The target is the antitoxin Xre/MbcA/ParS-like toxin-binding domain-containing protein from Pseudomonas, and the binder is a small helical protein.

Target sequence: MKQTRLSTARAQPGSAERQGCKPTAYLIGDQPVPPSSLRVYLMVRAGFTLTDVKTMISSSALYCDAGILKRVMGRSVCTLQRKARESGNARLNAQQSAIAFHYARVLEHATAVFGSQLQAEAWLGWPCRHLEGYVPLDMVENAVGFQTVEAYLQRVEMGVYQ

Starting binder sequence: SRKEKVRDIFYKFLMRFHYGGQNDDVEDSFENILKEQEEKIDEEERKLLRKLFKKIKEDIKKLPVKQAVKRVKEVVEEL

Computed backbone of the complex, before any changes:
């Protein structure tokens, strides 16, 4: 088969921003069976494209307003945006891609737990009393904070904070 | 639509009341949301938000958040 590698199930992640596409799907694709954590690690190591990360961020008013792209990219934002315009493709490094994935995962998980992306954003962007008044979105900036937020979402899912 | 906008603003209020760290008083939490949205909503939307709050304030205080969200959805359809 010519193979086609059919690697692109959806070569146009940006076209899904209003269709309820899960935030991680912009980065790792929308597949019937979720990829293993090992597969996700390999994708993160290879790096996400700047275009896909920007599309994921654009799917959330909160993430646009909170400047998540700058948090993901750090000092590289302007340089990489310029490269993407010139070559049509620029990739984040593995560290930046891991951070982008954490933001996508948290938004997706909160959406599932609270029932809508609007509810998820309202929670993510506001001081949480069960997290000592910290803003959950700010905690996602590193792996420990991300795991703390994920553990909280699991407790909400189990009905701990009714 | 106007109903959807009112519903969405009210969902934000519910999330902040139930999970937020600033206000325990349901009235103050609601007024804070109205103030935040002041420049984004018209007078009719503000009246609808107040009408919705008046109808379900006691439910919000009594129900788990998921049930309160469902209750808001039901009442908004009646507006």
């Amino acid at each position: 088969m010519k193979q086609t590698r059919l690697s692109t199930a959806r070569a146009q992640p940006g076209s899904a921003e209003r269709q309820g596409c899960k935030p991680t799907a912009y980065l790792i694709g929308d597949q019937p069976v979720p990829p293993s954590s090992l597969r996700v690690y390999l994708m993160v190591r290879a790096g996400f494209t700047l275009t896909d990360v920007k599309t994921m961020i654009s799917s959330s008013a909160l993430y646009c307003d909170a400047g998540i792209l700058k948090r993901v990219m750090g000092r590289s934002v302007c340089t990489l945006q310029r490269k993407a315009r010139e070559s049509g493709n620029a990739r984040l490094n593995a560290q930046q891609s891991a951070i982008a994935f954490h933001y996508a995962r948290v938004l997706e998980h909160a959406t599932a737990v609270f029932g809508s992306q609007l509810q998820a954003e309202a929670w993510l962007g506001w001081p949480c009393r069960h997290l000592e008044g910290y803003v959950p979105l700010d905690m996602v900036e590193n792996a420990v904070g991300f795991q703390t937020v994920e553990a909280y979402l699991q407790r909400v899912e189990m009905g701990v904070y009714q | 639509s106007r109903k959807e906008k009112v519903r969405d603003i009210f969902y934000k209020f519910l999330m902040r009341f139930h999970y937020g760290g600033q206000n325990d008083d349901v009235e103050d939490s609601f007024e804070n949301i109205l103030k935040e949205q002041e420049e984004k909503i018209d007078e009719e939307e503000r009246k609808l938000l107040r009408k919705l709050f008046k109808k379900i304030k006691e439910d919000i205080k009594k129900l788990p958040v998921k049930q309160a969200v469902k209750r808001v959805k039901e009442v908004v359809e009646e507006l």

Every structure and every effect described here is computed, judged from the predicted interface, and none has been measured.

The first variant, M15W, exchanges a flexible hydrophobic side chain in the binder's first helix for a large aromatic one. The substitution is predicted to be strongly damaging, and the starting design remains the current lead. M15 packs against F114, Q119 and A122 of the target, whereas W15 cannot be placed against the target with any confidence. The likely reason is size: the indole is probably too bulky for the space that methionine fills.

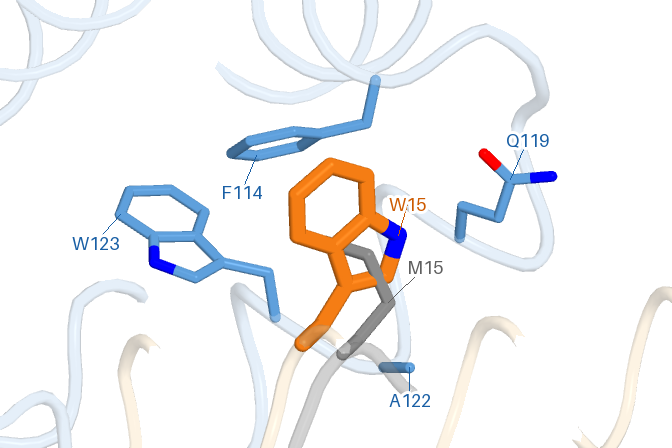
Close-up of M15W with target residues F114, Q119, A122 and W123; the old side chain is gray, the new one orange and the target's residues blue. Dashes in these pictures mark polar contacts in a single prediction; a bond that most other predictions lack is treated as absent in the text.

The next variant, D8N/Q22G/K40E, combines a change in helix 1 with one in the loop after it and one in helix 2. Predicted affinity decreases greatly, so the current lead is unchanged. N8 still packs on the target's L118, as D8 does, and neither Q22 nor K40 has a lasting target contact before or after substitution. The visible loss is at the binder's Y11, which no longer packs on L118. That alone hardly accounts for so large an effect, and the three substitutions cannot be separated.

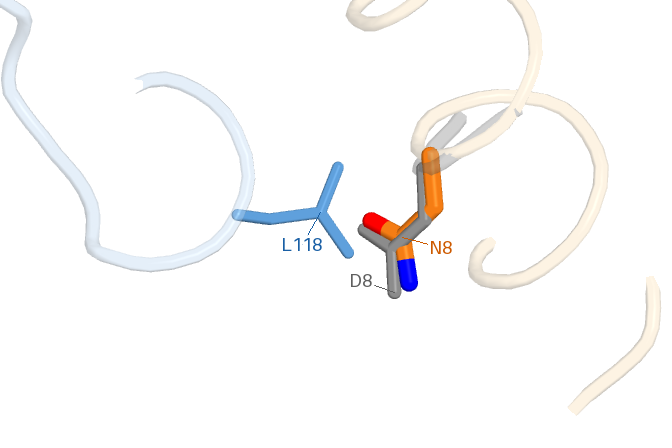
Close-up of D8N beside target residue L118.

D8L/R16N/P64L changes two positions in helix 1 and one in the loop before helix 4. The combination is expected to reduce affinity severely, and it is not carried forward. In the current lead, D8 packs on L118, R16 lies against W126 of the target, and P64 makes only a marginal contact with Q162. None of the three replacements is confidently positioned at the interface. The shorter N16 probably cannot cover W126 as the long arginine does, but its share of the damage is unknown.

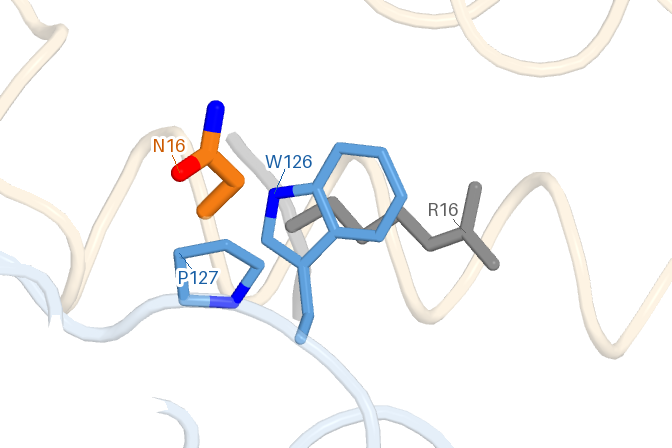
Close-up of R16N with target residues W126 and P127.

In M15Q/D24N, a polar amide replaces the methionine of helix 1, and a loop aspartate loses its charge. The modelled interface deteriorates sharply, leaving the current lead in place. M15 provides hydrophobic packing on F114, Q119 and A122, while D24 has only a slight contact with R129 of the target. Neither new side chain has a reliable position against the target. A plausible contributor is the polarity of Q15 on a surface that includes F114 and A122, although D24N may also matter.

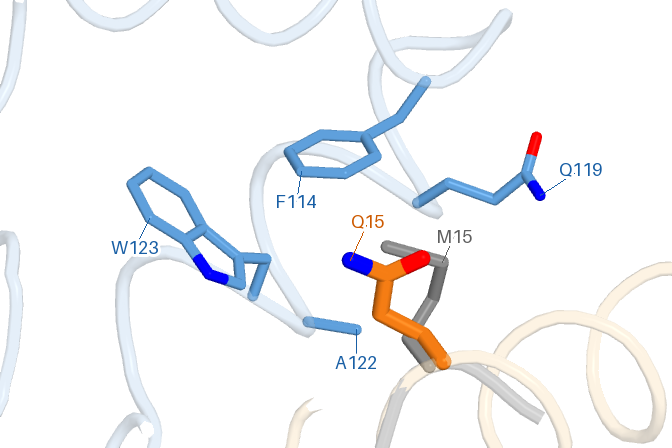
Close-up of M15Q with target residues F114, Q119, A122 and W123.

K12S shortens a long, charged side chain in helix 1 to a small hydroxyl-bearing one. On its own, this substitution is predicted to be highly damaging, and the current lead stands. K12 packs on the target's A122 through its long side chain; S12 only grazes that residue. The neighbouring Y11 also loses its packing on L118. Serine is probably too short to maintain the contact.

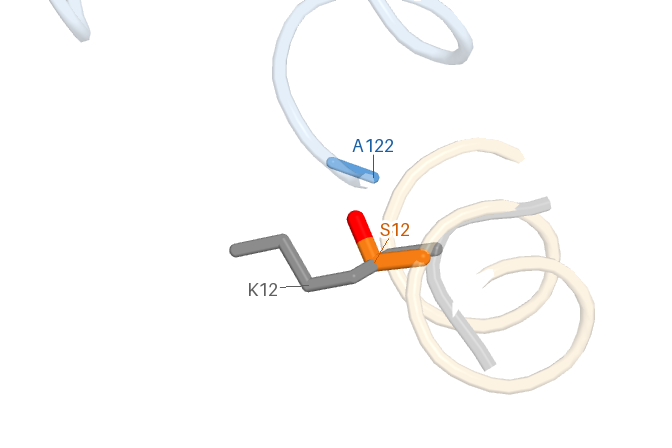
Close-up of K12S beside target residue A122.

R16M/P64R removes a positive charge from helix 1 and introduces one in the loop before helix 4. A large decrease in predicted affinity follows, and the variant is set aside. R16 packs on W126, but M16 has no dependable placement there; R64 likewise fails to settle, where P64 has a faint contact with Q162. Because methionine is also long, length alone may not be what position 16 requires, and the arginine's charge may contribute. The paired change at position 64 keeps that inference tentative.

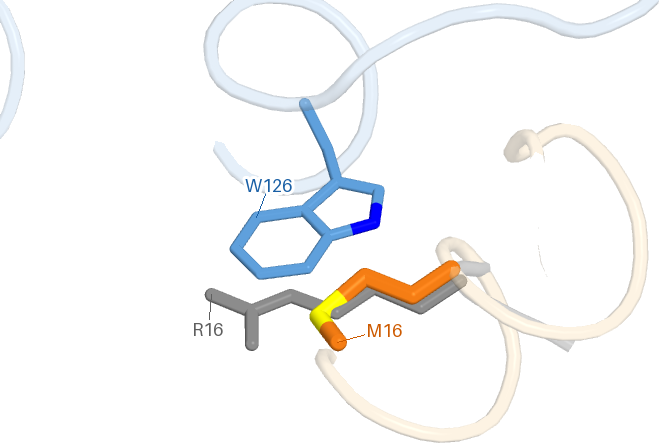
Close-up of R16M beside target residue W126.

K12I returns to position 12 in helix 1, this time with a branched hydrophobic side chain in place of lysine. Predicted affinity increases, and K12I becomes part of the current lead. K12 packs only on A122, whereas I12 packs on both A122 and L118 of the target. An uncharged, hydrophobic side chain plausibly suits these two nonpolar neighbours better than lysine, while having more bulk to offer them than serine.

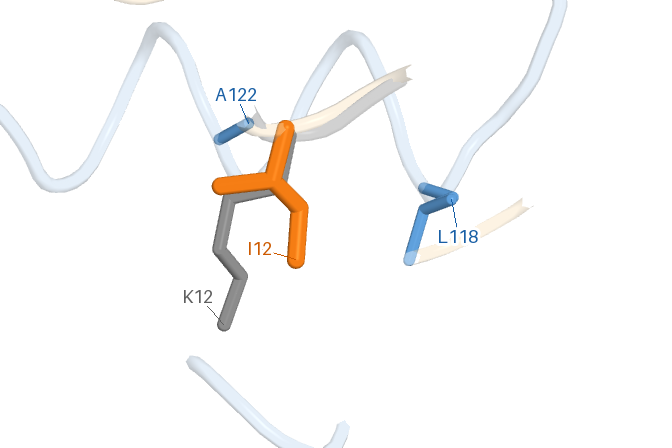
Close-up of K12I with target residues L118 and A122.

Y19L, made on the lead containing I12, replaces an aromatic ring near the end of helix 1 with a smaller aliphatic side chain. The substitution is predicted to be very damaging, and the lead keeps Y19. The tyrosine packs on F114, W123 and V156 of the target, and its backbone hydrogen-bonds to the backbone of R129. L19 retains that hydrogen bond and the packing on F114 and W123, but loses V156. The missing aromatic bulk is a reasonable explanation.

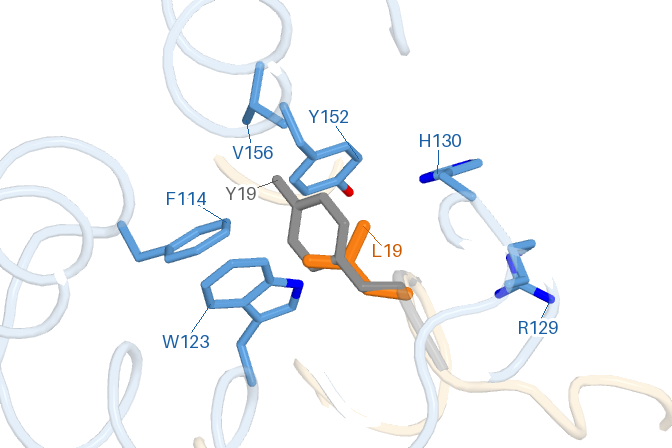
Close-up of Y19L with target residues F114, W123, R129, H130, Y152 and V156.

M15V/Y19F/V65Y trims one hydrophobic side chain in helix 1, removes a hydroxyl from another residue there, and places a tyrosine in helix 4. The modelled interface improves, and all three substitutions enter the current lead. V15 keeps the packing on Q119 and A122 and exchanges F114 for W123. F19 preserves every listed contact of Y19, so the hydroxyl appears dispensable in this setting. V65 has no lasting target contact, whereas Y65 packs on F114 and hydrogen-bonds to its backbone and to Q119. These new contacts may help, but the gain belongs to the combination.

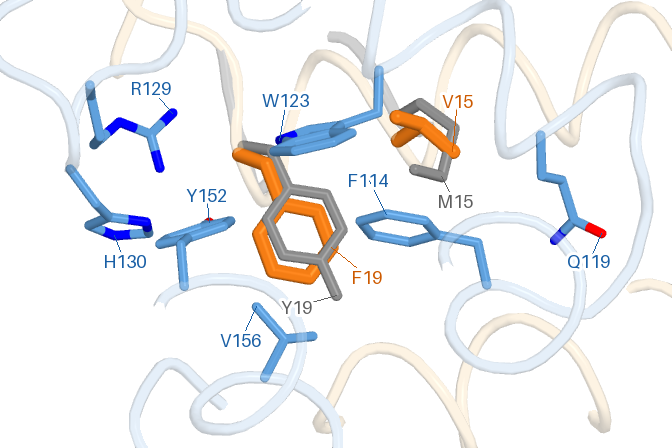
Close-up of Y19F and M15V with target residues F114, Q119, W123, R129, H130, Y152 and V156.

E4M/F17E/F19V alters three positions along helix 1, adding an acidic group at 17 and reducing an aromatic side chain at 19. Predicted affinity decreases, and the current lead is retained. Position 4 has no lasting target contact with either residue. F17 offers a backbone hydrogen bond to R129, which E17 replaces with a marginal contact. V19 keeps its backbone pairing with R129 and its packing on W123, gains C128, and loses F114 and V156. The smaller side chain probably fills less of the site, though hydrogen bonds made by G21 and Y65 are also lost.

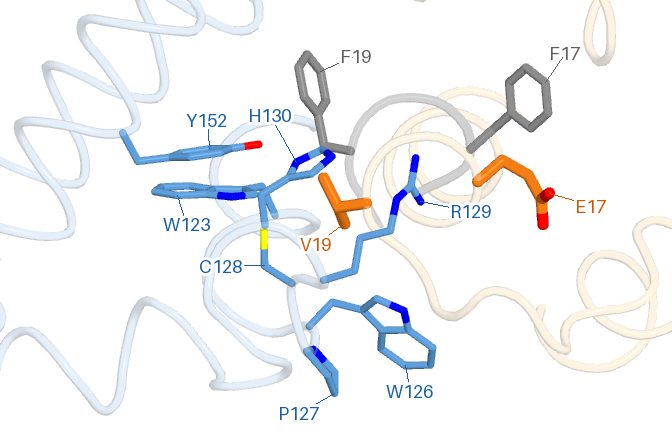
Close-up of F19V and F17E with target residues W123, W126, P127, C128, R129, H130 and Y152.

G21D/V26P gives a loop glycine an acidic side chain and puts a proline in helix 2. The pair is predicted to be advantageous, and both substitutions are carried forward. G21 makes a backbone-to-backbone hydrogen bond with P127 of the target; D21 keeps it and adds packing on P127, C128, R129 and G133. Its negative charge may also suit the positively charged R129. Position 26 has no lasting target contact in either form, and I12 loses its packing on A122. The contribution of V26P remains unresolved.

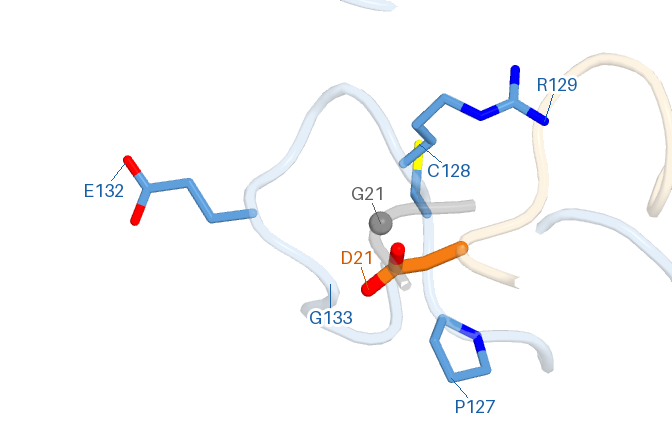
Close-up of G21D with target residues P127, C128, R129, E132 and G133.

G20Q/Y65S adds a long polar side chain to the loop and removes the aromatic ring from helix 4. The modelled interface deteriorates markedly, so neither substitution is kept. Q20 gains packing on W123, W126 and C128, and its side chain hydrogen-bonds to the backbones of W123 and W126. Meanwhile, S65 loses the Y65 contacts with F114 and Q119, retaining only a weak approach to Q162. F19 also loses its packing on W123 and its backbone pairing with R129. The added contacts evidently do not compensate, and the smaller S65 may be part of the cause.

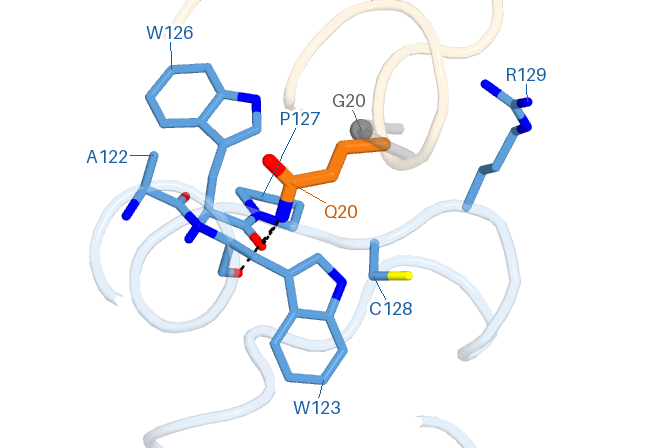
Close-up of G20Q with target residues A122, W123, W126, P127, C128 and R129.

F17D/Y65M introduces an acidic residue in helix 1 and a flexible, nonaromatic one in helix 4. A severe loss of affinity is expected, and the current lead does not change. D17 retains the backbone hydrogen bond of F17 to R129, so that contact cannot explain the result. M65, however, has only marginal contact with Q119 and Q162, in place of Y65's packing on F114 and its hydrogen bonds. Methionine lacks tyrosine's hydroxyl and ring, a plausible disadvantage here. Y11 also loses L118, and the two substitutions remain confounded.

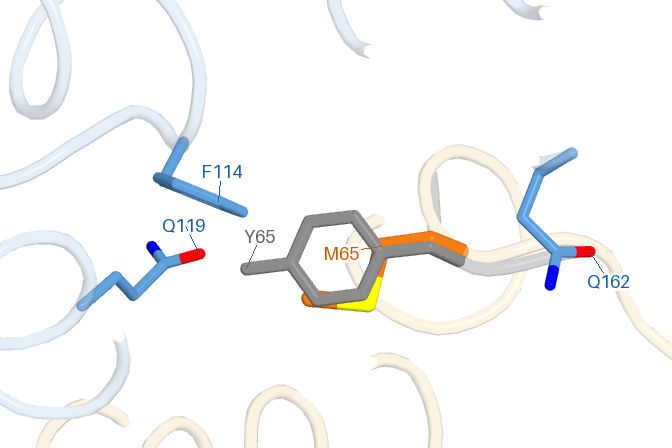
Close-up of Y65M with target residues F114, Q119 and Q162.

G20S tests a small polar side chain at the loop glycine without any accompanying change. The substitution is predicted to be damaging, and G20 stays in the current lead. The glycine's backbone hydrogen-bonds to R129; S20 instead uses its side chain to hydrogen-bond to the backbone of P127. I12 regains A122 and Q22 packs on R129, but D21 loses its backbone pairing with P127 and its packing on P127 and R129, gaining only a backbone hydrogen bond to R129. Even a small added side chain may disturb the loop's favourable arrangement.

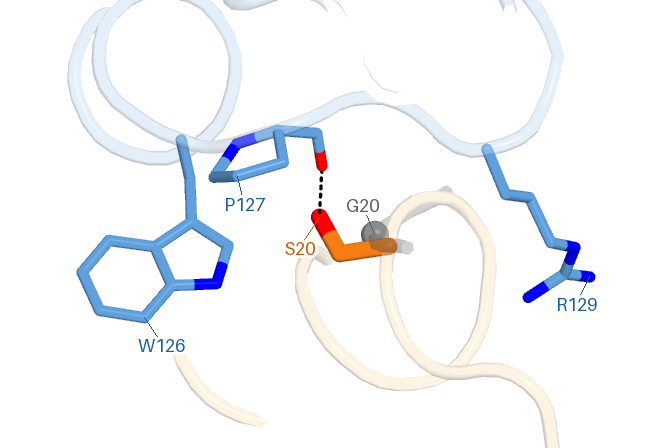
Close-up of G20S with target residues W126, P127 and R129.

E4L/F17L/K40R places leucines at two helix 1 positions and exchanges one basic residue for another in helix 2. The combination is predicted to be tolerated, with affinity essentially unchanged, and it does not replace the current lead. L17 retains the backbone hydrogen bond to R129, while position 4 remains without lasting target contact. R40 packs on and hydrogen-bonds to the target's Q12. The binder's D8 and I9 also gain contacts with P13, and D8 one with the backbone of G14. These additions bring no clear predicted benefit.

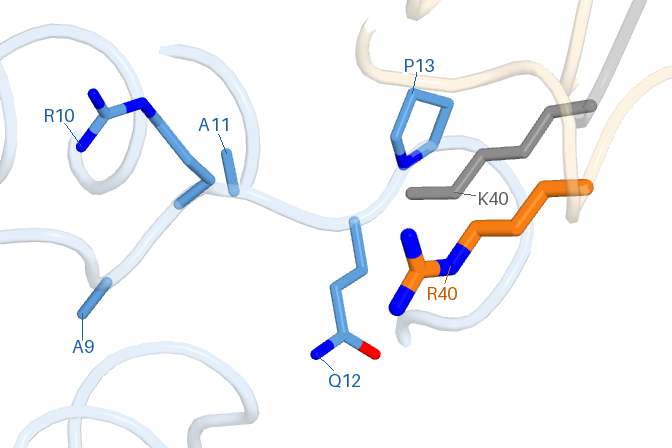
Close-up of K40R with target residues A9, R10, A11, Q12 and P13.

Y11Q replaces an aromatic residue in helix 1 with a polar, nonaromatic one. Predicted affinity falls steeply, and the current lead keeps its tyrosine. Y11 packs on both L118 and Q119, but Q11 reaches only Q119. New packing by I12 on A122 and by P64 on Q162 does not offset the change. Losing the aromatic surface beside the hydrophobic L118 is the simplest explanation.

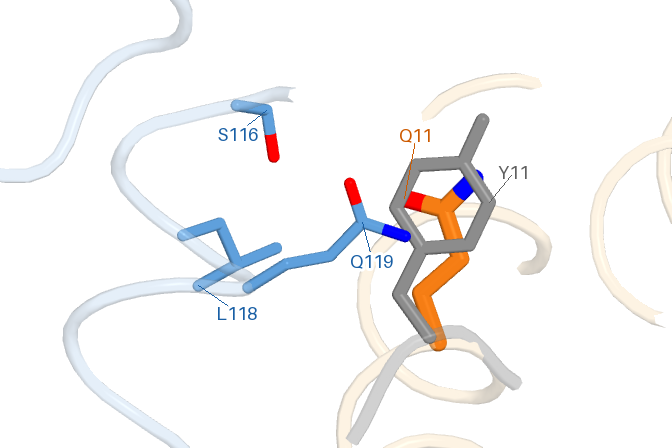
Close-up of Y11Q with target residues S116, L118 and Q119.

K66I exchanges a charged side chain for a hydrophobic one in helix 4. It is predicted to be neutral, leaving the current lead as before. K66 only skims V113 and E157 of the target, whereas I66 packs on Q162. The polar glutamine may offer little reward for a hydrophobic contact, which would fit the absence of a clear gain.

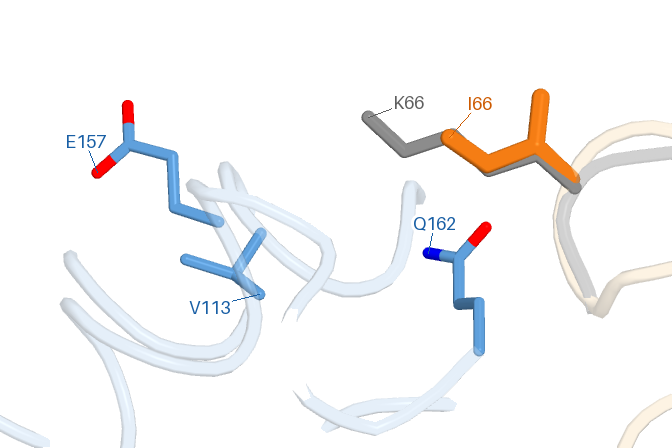
Close-up of K66I with target residues V113, E157 and Q162.

S1I/V15I/D21W enlarges side chains at the binder's start, in helix 1 and in the loop after it. The modelled interface is neither clearly better nor worse, and the current lead is retained. Position 1 has no lasting target contact in either form. I15 adds F114 to the contacts of V15, while W21 adds E132 to those of D21 and preserves the backbone pairing with P127. The additional bulk therefore appears compatible with the site without bringing a discernible advantage.

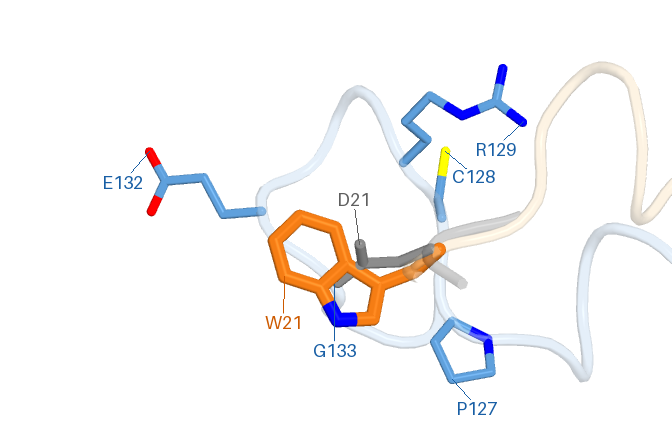
Close-up of D21W with target residues P127, C128, R129, E132 and G133.

The overall best design is the lead established by G21D/V26P, which also carries K12I and M15V/Y19F/V65Y. Its predicted affinity is much higher than that of the starting design.

Final binder sequence: SRKEKVRDIFYIFLVRFHFGDQNDDPEDSFENILKEQEEKIDEEERKLLRKLFKKIKEDIKKLPYKQAVKRVKEVVEEL

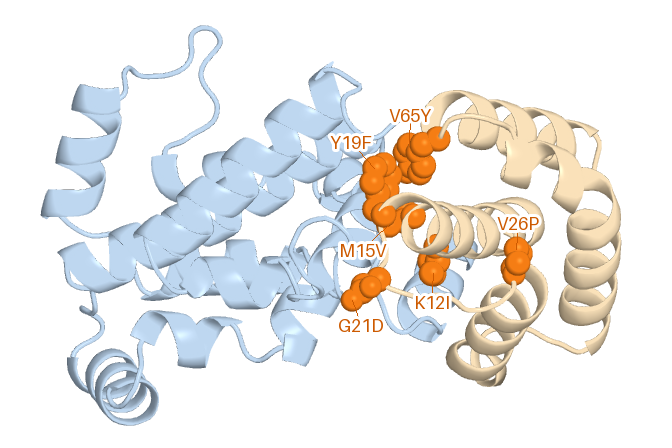
The whole final complex, with the target in pale blue, the binder in pale orange, and side chains that differ from the start shown as orange spheres.

For this target, the predictions favor a first helix that presents hydrophobic and aromatic side chains to F114, L118, A122 and W123. Y11 is best retained, since glutamine is strongly unfavourable there. Position 12 favors isoleucine over lysine and disfavors serine, although the isoleucine's initial contacts do not all persist in the final model. At position 15, valine and isoleucine appear acceptable within combinations, while tryptophan is unfavourable and glutamine is doubtful. Position 19 favors an aromatic ring: phenylalanine appears in an improved combination, leucine alone is strongly damaging, and valine occurs in a weaker one.

The predictions also support keeping D8 and R16, but more cautiously, because their replacements were tested only alongside other changes. The backbone of F17 contacts R129; leucine is tolerated there in combination, while the acidic replacements occur only in weakened variants. In the loop, G20 is best left without a side chain, and position 21 can accept aspartate or, in combination, tryptophan near P127 and R129. Y65 in helix 4 is a promising partner for F114 and Q119, though its individual value is not isolated. Across the site, the main things to avoid are losing aromatic surface at 11 or 19, forcing excessive bulk into 15, and assuming that extra contacts necessarily improve predicted affinity.